The starting design is an antibody Fv modelled against a DUF1450 domain-containing protein from Clostridium, with its heavy-chain loops lying across a cysteine-rich patch. Nothing here has been measured: structures and binding outcomes alike are predictions.

Target: MSKKVSFCMCNEGYEKLMEKVKEIHGDFVITENKCIGVCNLCGYKYIARVDGKLIESEDIEEAYNLIEASIRA

Starting design: VH: EVQLVQSGAEVKKPGASVKVSCKASGYTFTTYFMHWVRQAPGQGLEWIGGINPGNGKTYYRRKFQGRVTMTADTSTSTVYMELSSLRSEDTAVYYCARAIFDVELQTSAMGYWGQGTLVTVSS VL: DVQVTQSPSSLSASVGDRVTITCRSSQSISSGSISSSLSWYLHKPGKAPQLLIYDASTRASGVPDRFSGSGSGTDFTLTISSLQPEDFATYYCLQEYGSTDTFGQGTKVEIK

Structure prediction before any mutation:
């Protein structure tokens, strides 16, 4: 099933997460946004939204695993 | 309720700088993107740029690069826009505007606006 | 930079008329992974702009049903189904594309 994955361009390191998701899920709607509603986390955590559900983690590998888990749910 | 209150009108000479403030209340200041927009007399709306108040990252329209600086002060919930090397064509009403949030649509459309600040540049 | 052109630049209409304003962007809104969306604003002299429509067709909270947005790709339309006295204003589209937002030049709706 195709899903929407949204990244915040203000979030340091989001590019690596986004490229991993694009590589595996090329049919998804994957977007880079100025804001995904949690700008307060951009300086502290890796963030994304999968069909609107917030993913956050201080660890990039955990963030990726959470994104993939949310995709498969 | 969300409120954005801007500093008062300014009169400047060409070559000077102006710093406009926008104090936010009614929400968690660092959560949402803040835009700056201006309107010169007889002209349309023009997007200048914006700032992520959570980490201070800025985006500027190319024509303002090198002349604009946006900052955020989390202790006072205030964003600032400073425009340098002022010219007569910089005479305008300057607005701050906060992004809305829609969990499904991921837009930064400008749903909340300050009252505007008139900046007049005259010799 | 993205270029955004509105049509018409101005129009005259009567209360009750159906009004259509168009917005054309040099960059497709549905292209690639870069975030892109189109919004519509109303602006009256002496007041701050007001958001009407975001993401091409979603009405902002409190905006009357007579306002609707449509379109995709590069061509978008704001429609006012039955113009009211309070709708005489200047209307702007805005394209959000990546890190940059670009306003159209505006459409002034005047009383006939």
């Amino acid at each position: 099933m195709s899903k929407k994955v949204s990244f915040c361009m203000c979030n340091e390191g989001y590019e690596k997460l986004m490229e991993k998701v694009k590589e595996i899920h090329g049919d998804f709607v994957i977007t880079e946004n100025k804001c995904i509603g949690v700008c307060n986390l951009c300086g502290y955590k890796y963030i994304a939204r999968v069909d609107g559900k917030l993913i956050e983690s201080e660890d990039i590998e955990e963030a990726y695993n959470l994104i993939e888990a949310s995709i498969r749910a | 309720e969300v409120q954005l209150v801007q500093s008062g009108a300014e009169v400047k000479k060409p070559g000077a700088s102006v710093k406009v403030s926008c104090k936010a209340s009614g929400y968690t200041f660092t959560t949402y993107f803040m835009h700056w927009v201006r309107q010169a007399p007889g002209q349309g709306l023009e997007w200048i740029g914006g700032i992520n108040p959570g980490n201070g990252k800025t985006y500027y329209r190319r024509k303002f690069q090198g002349r604009v600086t946006m900052t955020a002060d989390t202790s006072t919930s205030t964003v600032y826009m400073e425009l340098s090397s002022l010219r007569s064509e910089d005479t305008a009403v300057y607005y701050c505007a906060r992004a809305i949030f829609d969990v499904e649509l991921q837009t930064s459309a400008m749903g909340y606006w300050g009252q505007g600040t008139l900046v007049t540049v005259s010799s | 930079d993205v270029q955004v052109t509105q049509s018409p630049s101005s129009l005259s209409a009567s209360v009750g008329d159906r009004v259509t304003i168009t917005c054309r962007s040099s960059q497709s809104i549905s292209s690639g992974s870069i975030s892109s969306s189109l919004s519509w604003y109303l602006h009256k002299p002496g007041k701050a702009p007001q958001l009407l429509i975001y993401d091409a067709s979603t009405r902002a909270s409190g905006v009357p049903d007579r306002f609707s947005g449509s379109g995709s790709g590069t061509d978008f339309t704001l429609t006012i189904s039955s113009l009211q006295p309070e709708d005489f204003a200047t209307y702007y589209c805005l394209q959000e594309y990546g890190s940059t937002d670009t306003f159209g030049q505006g459409t002034k709706v005047e009383i006939k």

Antibody residues carry H: or L: and are numbered sequentially along each chain; unprefixed residues are the target's. CDR-H1 makes backbone hydrogen bonds with Cys39 and Asn40, CDR-H2 gathers around Cys10, and CDR-H3 reaches Lys4, Ser6 and Arg49. CDR-L1 runs alongside Glu32 and Asn33, while CDR-L3 holds Lys34. Each mutant is built on and compared with the reference, the best design so far.

## Mutant 1: H:106 and L:101

With H:p.Gln106Phe and L:p.Asp101Ala, predicted affinity falls sharply. In the reference, H:Gln106 rests against Ser6 and L:Asp101 forms a salt bridge with Lys34. Alanine cannot keep that charge pair, a plausible cost, but the mutant cannot be placed reliably and either mutation could be responsible.

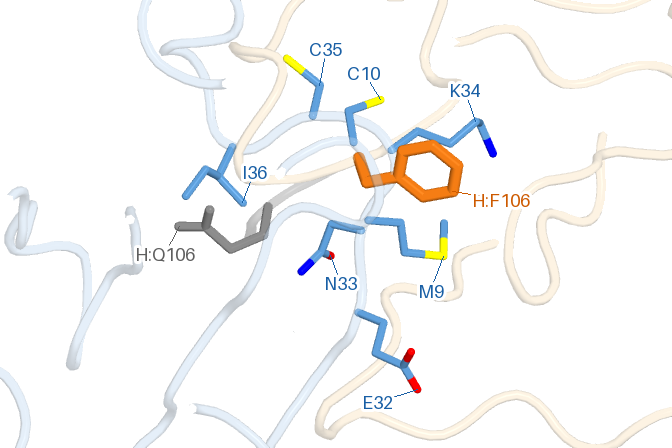
H:p.Gln106Phe overlaid on the reference pose, with the old side chain gray, the new one orange, and target residues including Asn33 and Lys34 blue. Throughout, dashed lines are the polar contacts of just the one model drawn; the description keeps to bonds found in a majority of the models.

## Mutant 2: H:33 and H:52

The pair H:p.Phe33Tyr and H:p.Asn52Met ranks far lower. H:Phe33 originally lies against Lys34 and Cys35, and H:Asn52 against Cys10 and Cys39. Both replacements are larger and may crowd the cysteines, though there is no dependable pose to confirm it.

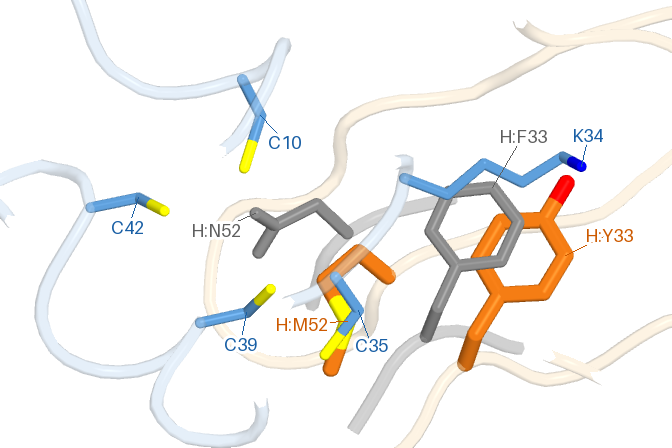
H:p.Phe33Tyr and H:p.Asn52Met beside Cys10, Lys34, Cys35 and Cys39.

## Mutant 3: H:31 and H:52

Combining H:p.Thr31Asp with H:p.Asn52Ser reduces predicted binding. H:Asp31 keeps the backbone bond to Cys39 and adds contact with Gly37, but the shorter H:Ser52 touches Cys10 without reaching Cys39. Farther away, L:Ser35 loses its hydrogen bonds to Glu32 and Asn33, so the cost may be spread over both chains.

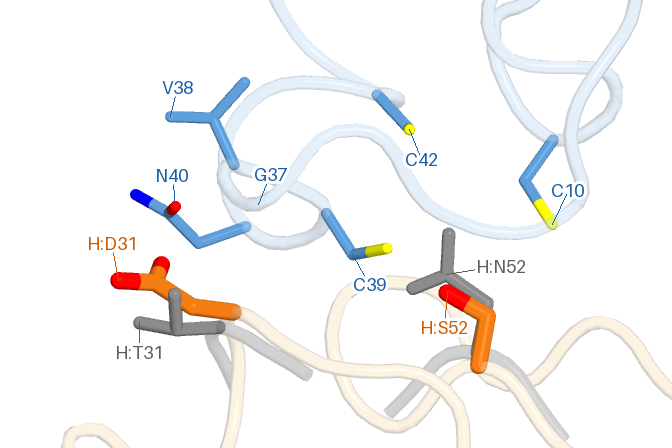
H:p.Thr31Asp and H:p.Asn52Ser with Cys10, Gly37 and Cys39.

## Mutant 4: H:30 and H:106

After H:p.Thr30Tyr and H:p.Gln106Asp, predicted binding is essentially unchanged. H:Tyr30 meets Asn40 as threonine does. H:Asp106 hydrogen-bonds to Ser6 and Thr31 and touches Asn33, but H:Leu105 loses its backbone bond to Lys4 and L:Ser35 its packing against Glu32. Gains and losses seem to cancel, and the starting design remains the reference.

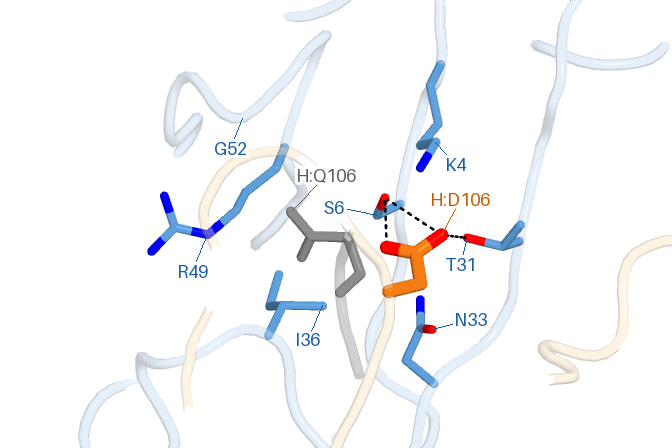
H:p.Gln106Asp among Lys4, Ser6, Thr31 and Asn33.

## Mutant 5: H:52 and L:99

The mutant carrying H:p.Asn52Arg and L:p.Ser99Gly badly underperforms in silico, and its placement is uncertain. L:Ser99 only grazes Met9 and Lys34 in the reference. Arginine may be too long for the space by Cys10 and Cys39, although glycine could also loosen CDR-L3.

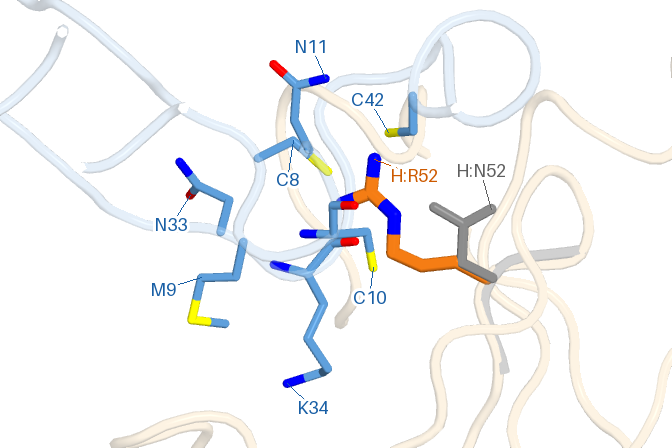
H:p.Asn52Arg overlaid on the reference pose near Cys8, Cys10 and Cys42.

## Mutant 6: H:106 and L:98

H:p.Gln106Thr with L:p.Gly98Trp greatly reduces predicted binding. The original residues touch Ser6 and make a backbone bond to Lys34, respectively. An indole in place of glycine could disturb that bond, but the new contacts cannot be modelled with confidence.

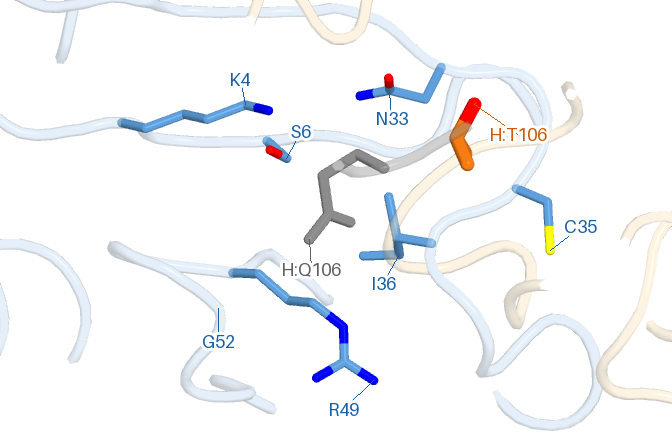
H:p.Gln106Thr on the reference pose, with Lys4, Ser6 and Arg49.

## Mutant 7: H:32 and H:54

When H:p.Tyr32Phe joins H:p.Gly54Lys, predicted affinity falls steeply. In the reference, H:Tyr32 leans on Gly37 and H:Gly54 brushes Cys39 and Asn40. No trustworthy pose emerges, and these modest contacts do not explain so large a loss.

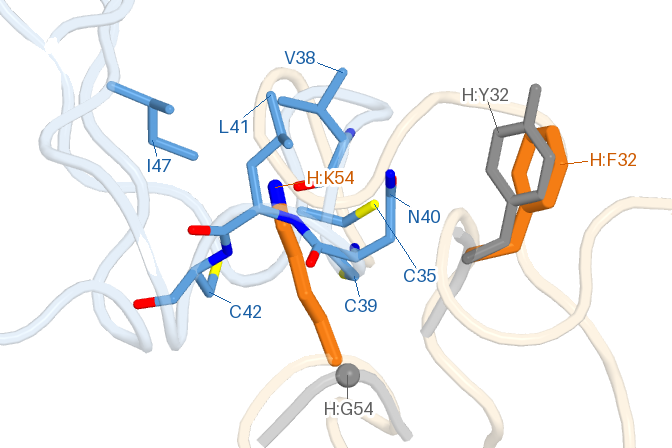
H:p.Tyr32Phe and H:p.Gly54Lys on the reference pose near Val38, Cys39 and Asn40.

## Mutant 8: H:31 and H:104

Together, H:p.Thr31Ser and H:p.Glu104Asp rank lower. H:Ser31 keeps the Cys39 backbone bond and adds a hydrogen bond to Asn40, while H:Lys57 and H:Gln106 gain bonds too. However, H:Asp104 merely skims Asp51, and neither its backbone nor that of H:Leu105 still holds Lys4. Releasing Lys4, along with H:Thr30's packing against Asn40, may outweigh the gains.

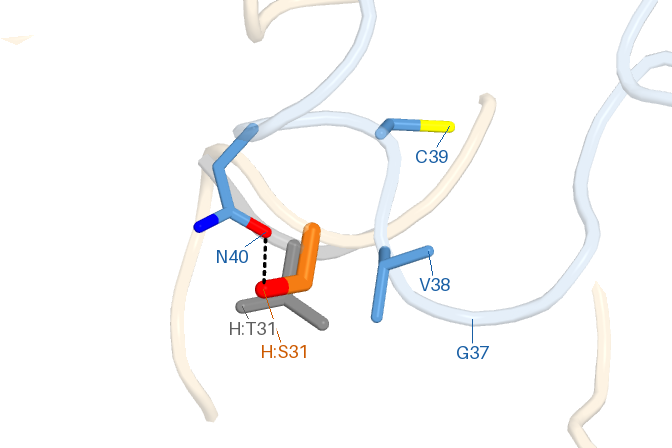
H:p.Thr31Ser beside Gly37, Val38, Cys39 and Asn40.

## Mutant 9: H:52 and H:59

H:p.Asn52Asp plus H:p.Tyr59Leu ranks about level with the reference. H:Asp52, similar in size to asparagine, keeps Cys10 and Cys39 and adds Cys42. H:Leu59 retains Cys10 and, like H:Trp47, now touches Lys34. CDR-H3 loses its Lys4 bonds and Ser6 contact, perhaps offsetting this, and neither mutation is kept.

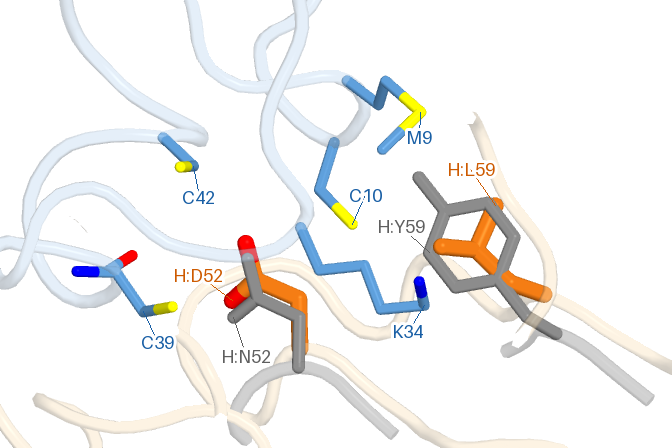
H:p.Asn52Asp and H:p.Tyr59Leu with Cys10, Lys34, Cys39 and Cys42.

## Mutant 10: H:31 and H:52

With H:p.Thr31Gln and H:p.Asn52Leu, predicted binding is much reduced and the pose is unresolved. H:Thr31 bonds to Cys39 through its backbone, which glutamine could in principle preserve. Leucine echoes methionine and arginine at H:52, suggesting little room by Cys10 and Cys39, though none is tested alone.

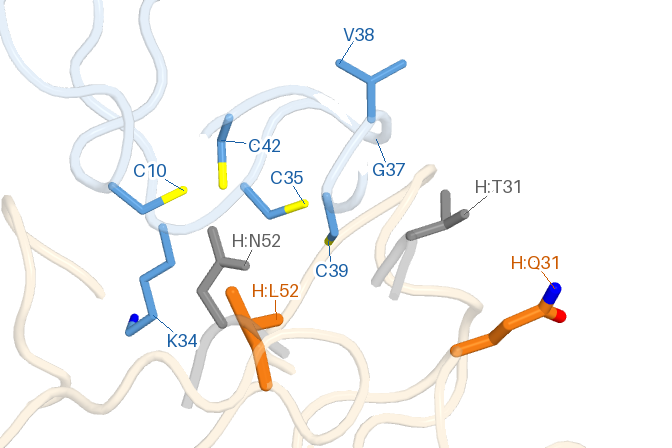
H:p.Thr31Gln and H:p.Asn52Leu near Cys10, Gly37 and Cys39.

## Mutant 11: H:106 and L:31

Introducing H:p.Gln106Met and L:p.Ser31Tyr gives a mutant that ranks far lower. Methionine removes the amide next to Ser6, while L:Ser31 has no persistent target contact to lose. Without a credible pose, the cause stays open.

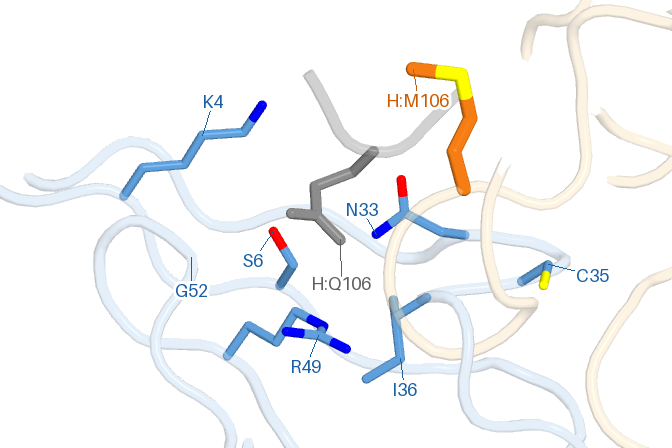
H:p.Gln106Met on the reference pose beside Lys4, Ser6 and Asn33.

## Mutant 12: H:54 and L:98

H:p.Gly54Asn combined with L:p.Gly98Phe underperforms heavily in silico. One glycine sits at the edge of Cys39 and Asn40, and the other bonds to Lys34. Adding side chains might strain either loop, but the modelled complex is too uncertain to tell.

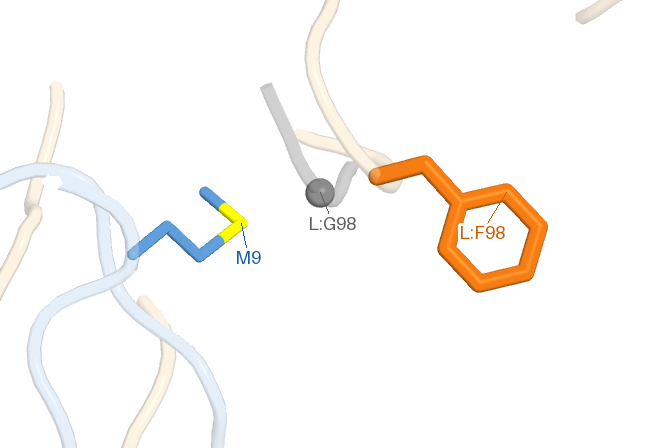
L:p.Gly98Phe on the reference pose next to Met9.

## Mutant 13: H:59 and H:106

With H:p.Tyr59Met and H:p.Gln106Asp, predicted affinity rises sharply, and this mutant becomes the reference. H:Met59 trades Cys10 for Lys34, which H:Trp47 now also touches. H:Asp106 again engages Ser6, Thr31 and Asn33, this time adding a salt bridge to Lys4, although H:Leu105 loses its bond there. Since the same aspartate brings no net gain in mutant 4, methionine's flexible, nonpolar chain against Lys34 probably contributes, perhaps in concert with the salt bridge.

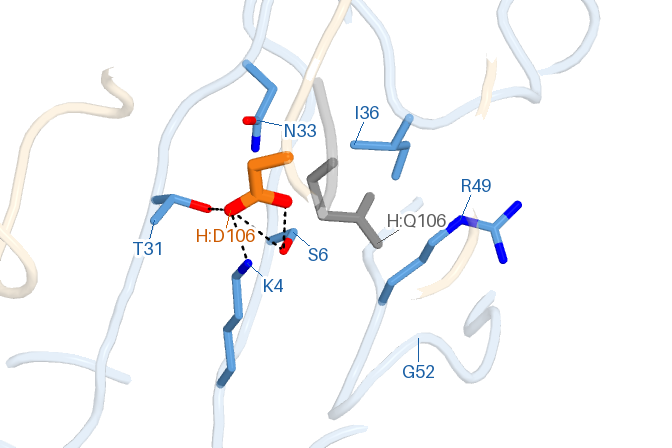
H:p.Gln106Asp with Lys4, Ser6, Thr31 and Asn33.

## Mutant 14: H:106 and L:98

H:p.Asp106Gln with L:p.Gly98Tyr ranks lower than the new reference. H:Tyr98's counterpart glycine bonds to Lys34 through its backbone, and that bond survives, so an aromatic ring can be accommodated here. H:Gln106 gives up the aspartate's salt bridge and hydrogen bonds without finding a lasting partner, a likely source of the drop.

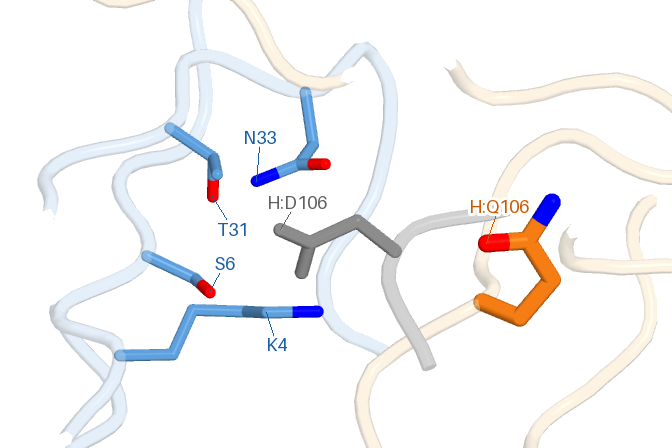
H:p.Asp106Gln near Lys4, Ser6, Thr31 and Asn33.

## Mutant 15: H:99 and H:106

H:p.Ala99Ile with H:p.Asp106Gln outperforms the reference in silico, and both mutations are kept. H:Ile99 reaches Cys35, where alanine makes no stable contact. The salt bridge goes, but H:Gln106 now hydrogen-bonds to Ser6 and the backbones of Lys4, Asp51 and Gly52, lies against Arg49, and bonds to Asn33 through its own backbone. H:Leu105 regains Lys4. Given the idle glutamine in mutant 14, isoleucine may help seat CDR-H3, although those mutants also differ at L:98.

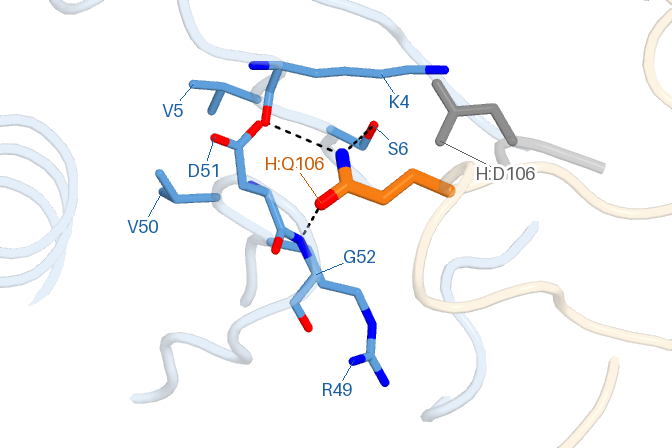
H:p.Asp106Gln among Lys4, Ser6, Arg49, Asp51 and Gly52.

## The final design and what the target favors

Mutant 15 is the best overall and ranks far higher than the start, from which it differs only by H:p.Tyr59Met and H:p.Ala99Ile.

Final design: VH: EVQLVQSGAEVKKPGASVKVSCKASGYTFTTYFMHWVRQAPGQGLEWIGGINPGNGKTMYRRKFQGRVTMTADTSTSTVYMELSSLRSEDTAVYYCARIIFDVELQTSAMGYWGQGTLVTVSS VL: DVQVTQSPSSLSASVGDRVTITCRSSQSISSGSISSSLSWYLHKPGKAPQLLIYDASTRASGVPDRFSGSGSGTDFTLTISSLQPEDFATYYCLQEYGSTDTFGQGTKVEIK

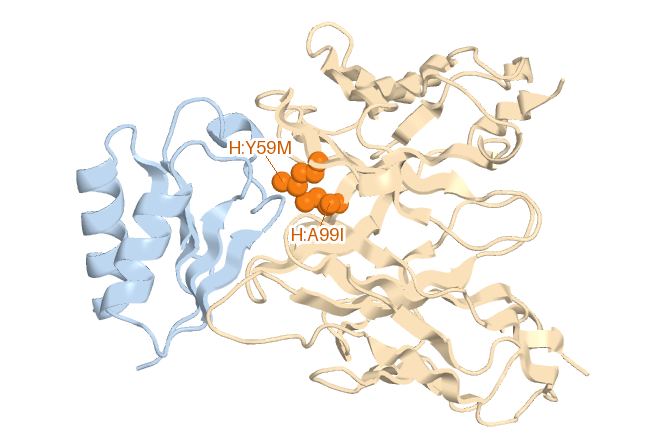
The final complex, target pale blue and antibody pale orange, with H:Met59 and H:Ile99 as orange spheres.

The predictions favor enclosing Lys34, with a carboxylate at L:101, a backbone bond from L:Gly98, and H:Phe33, H:His35, H:Trp47 and H:Met59 around it. They favor hydrophobic cover for Cys35 from H:Ile99 and H:Phe101, and intact CDR-H1 backbone bonds to Cys39 and Asn40. By Cys10 and Cys39, H:52 does best with a compact polar side chain, asparagine or aspartate. Near Lys4 and Ser6, H:106 does best as a hydrogen-bonding partner: glutamine when H:Ile99 is present, or aspartate with H:Met59.

They disfavor designs with bulkier residues at H:52, with phenylalanine, methionine or threonine at H:106, without the L:101 charge, or with either H:Gly54 or L:Gly98 replaced. Every mutant carries paired mutations, so each of these preferences is an inference.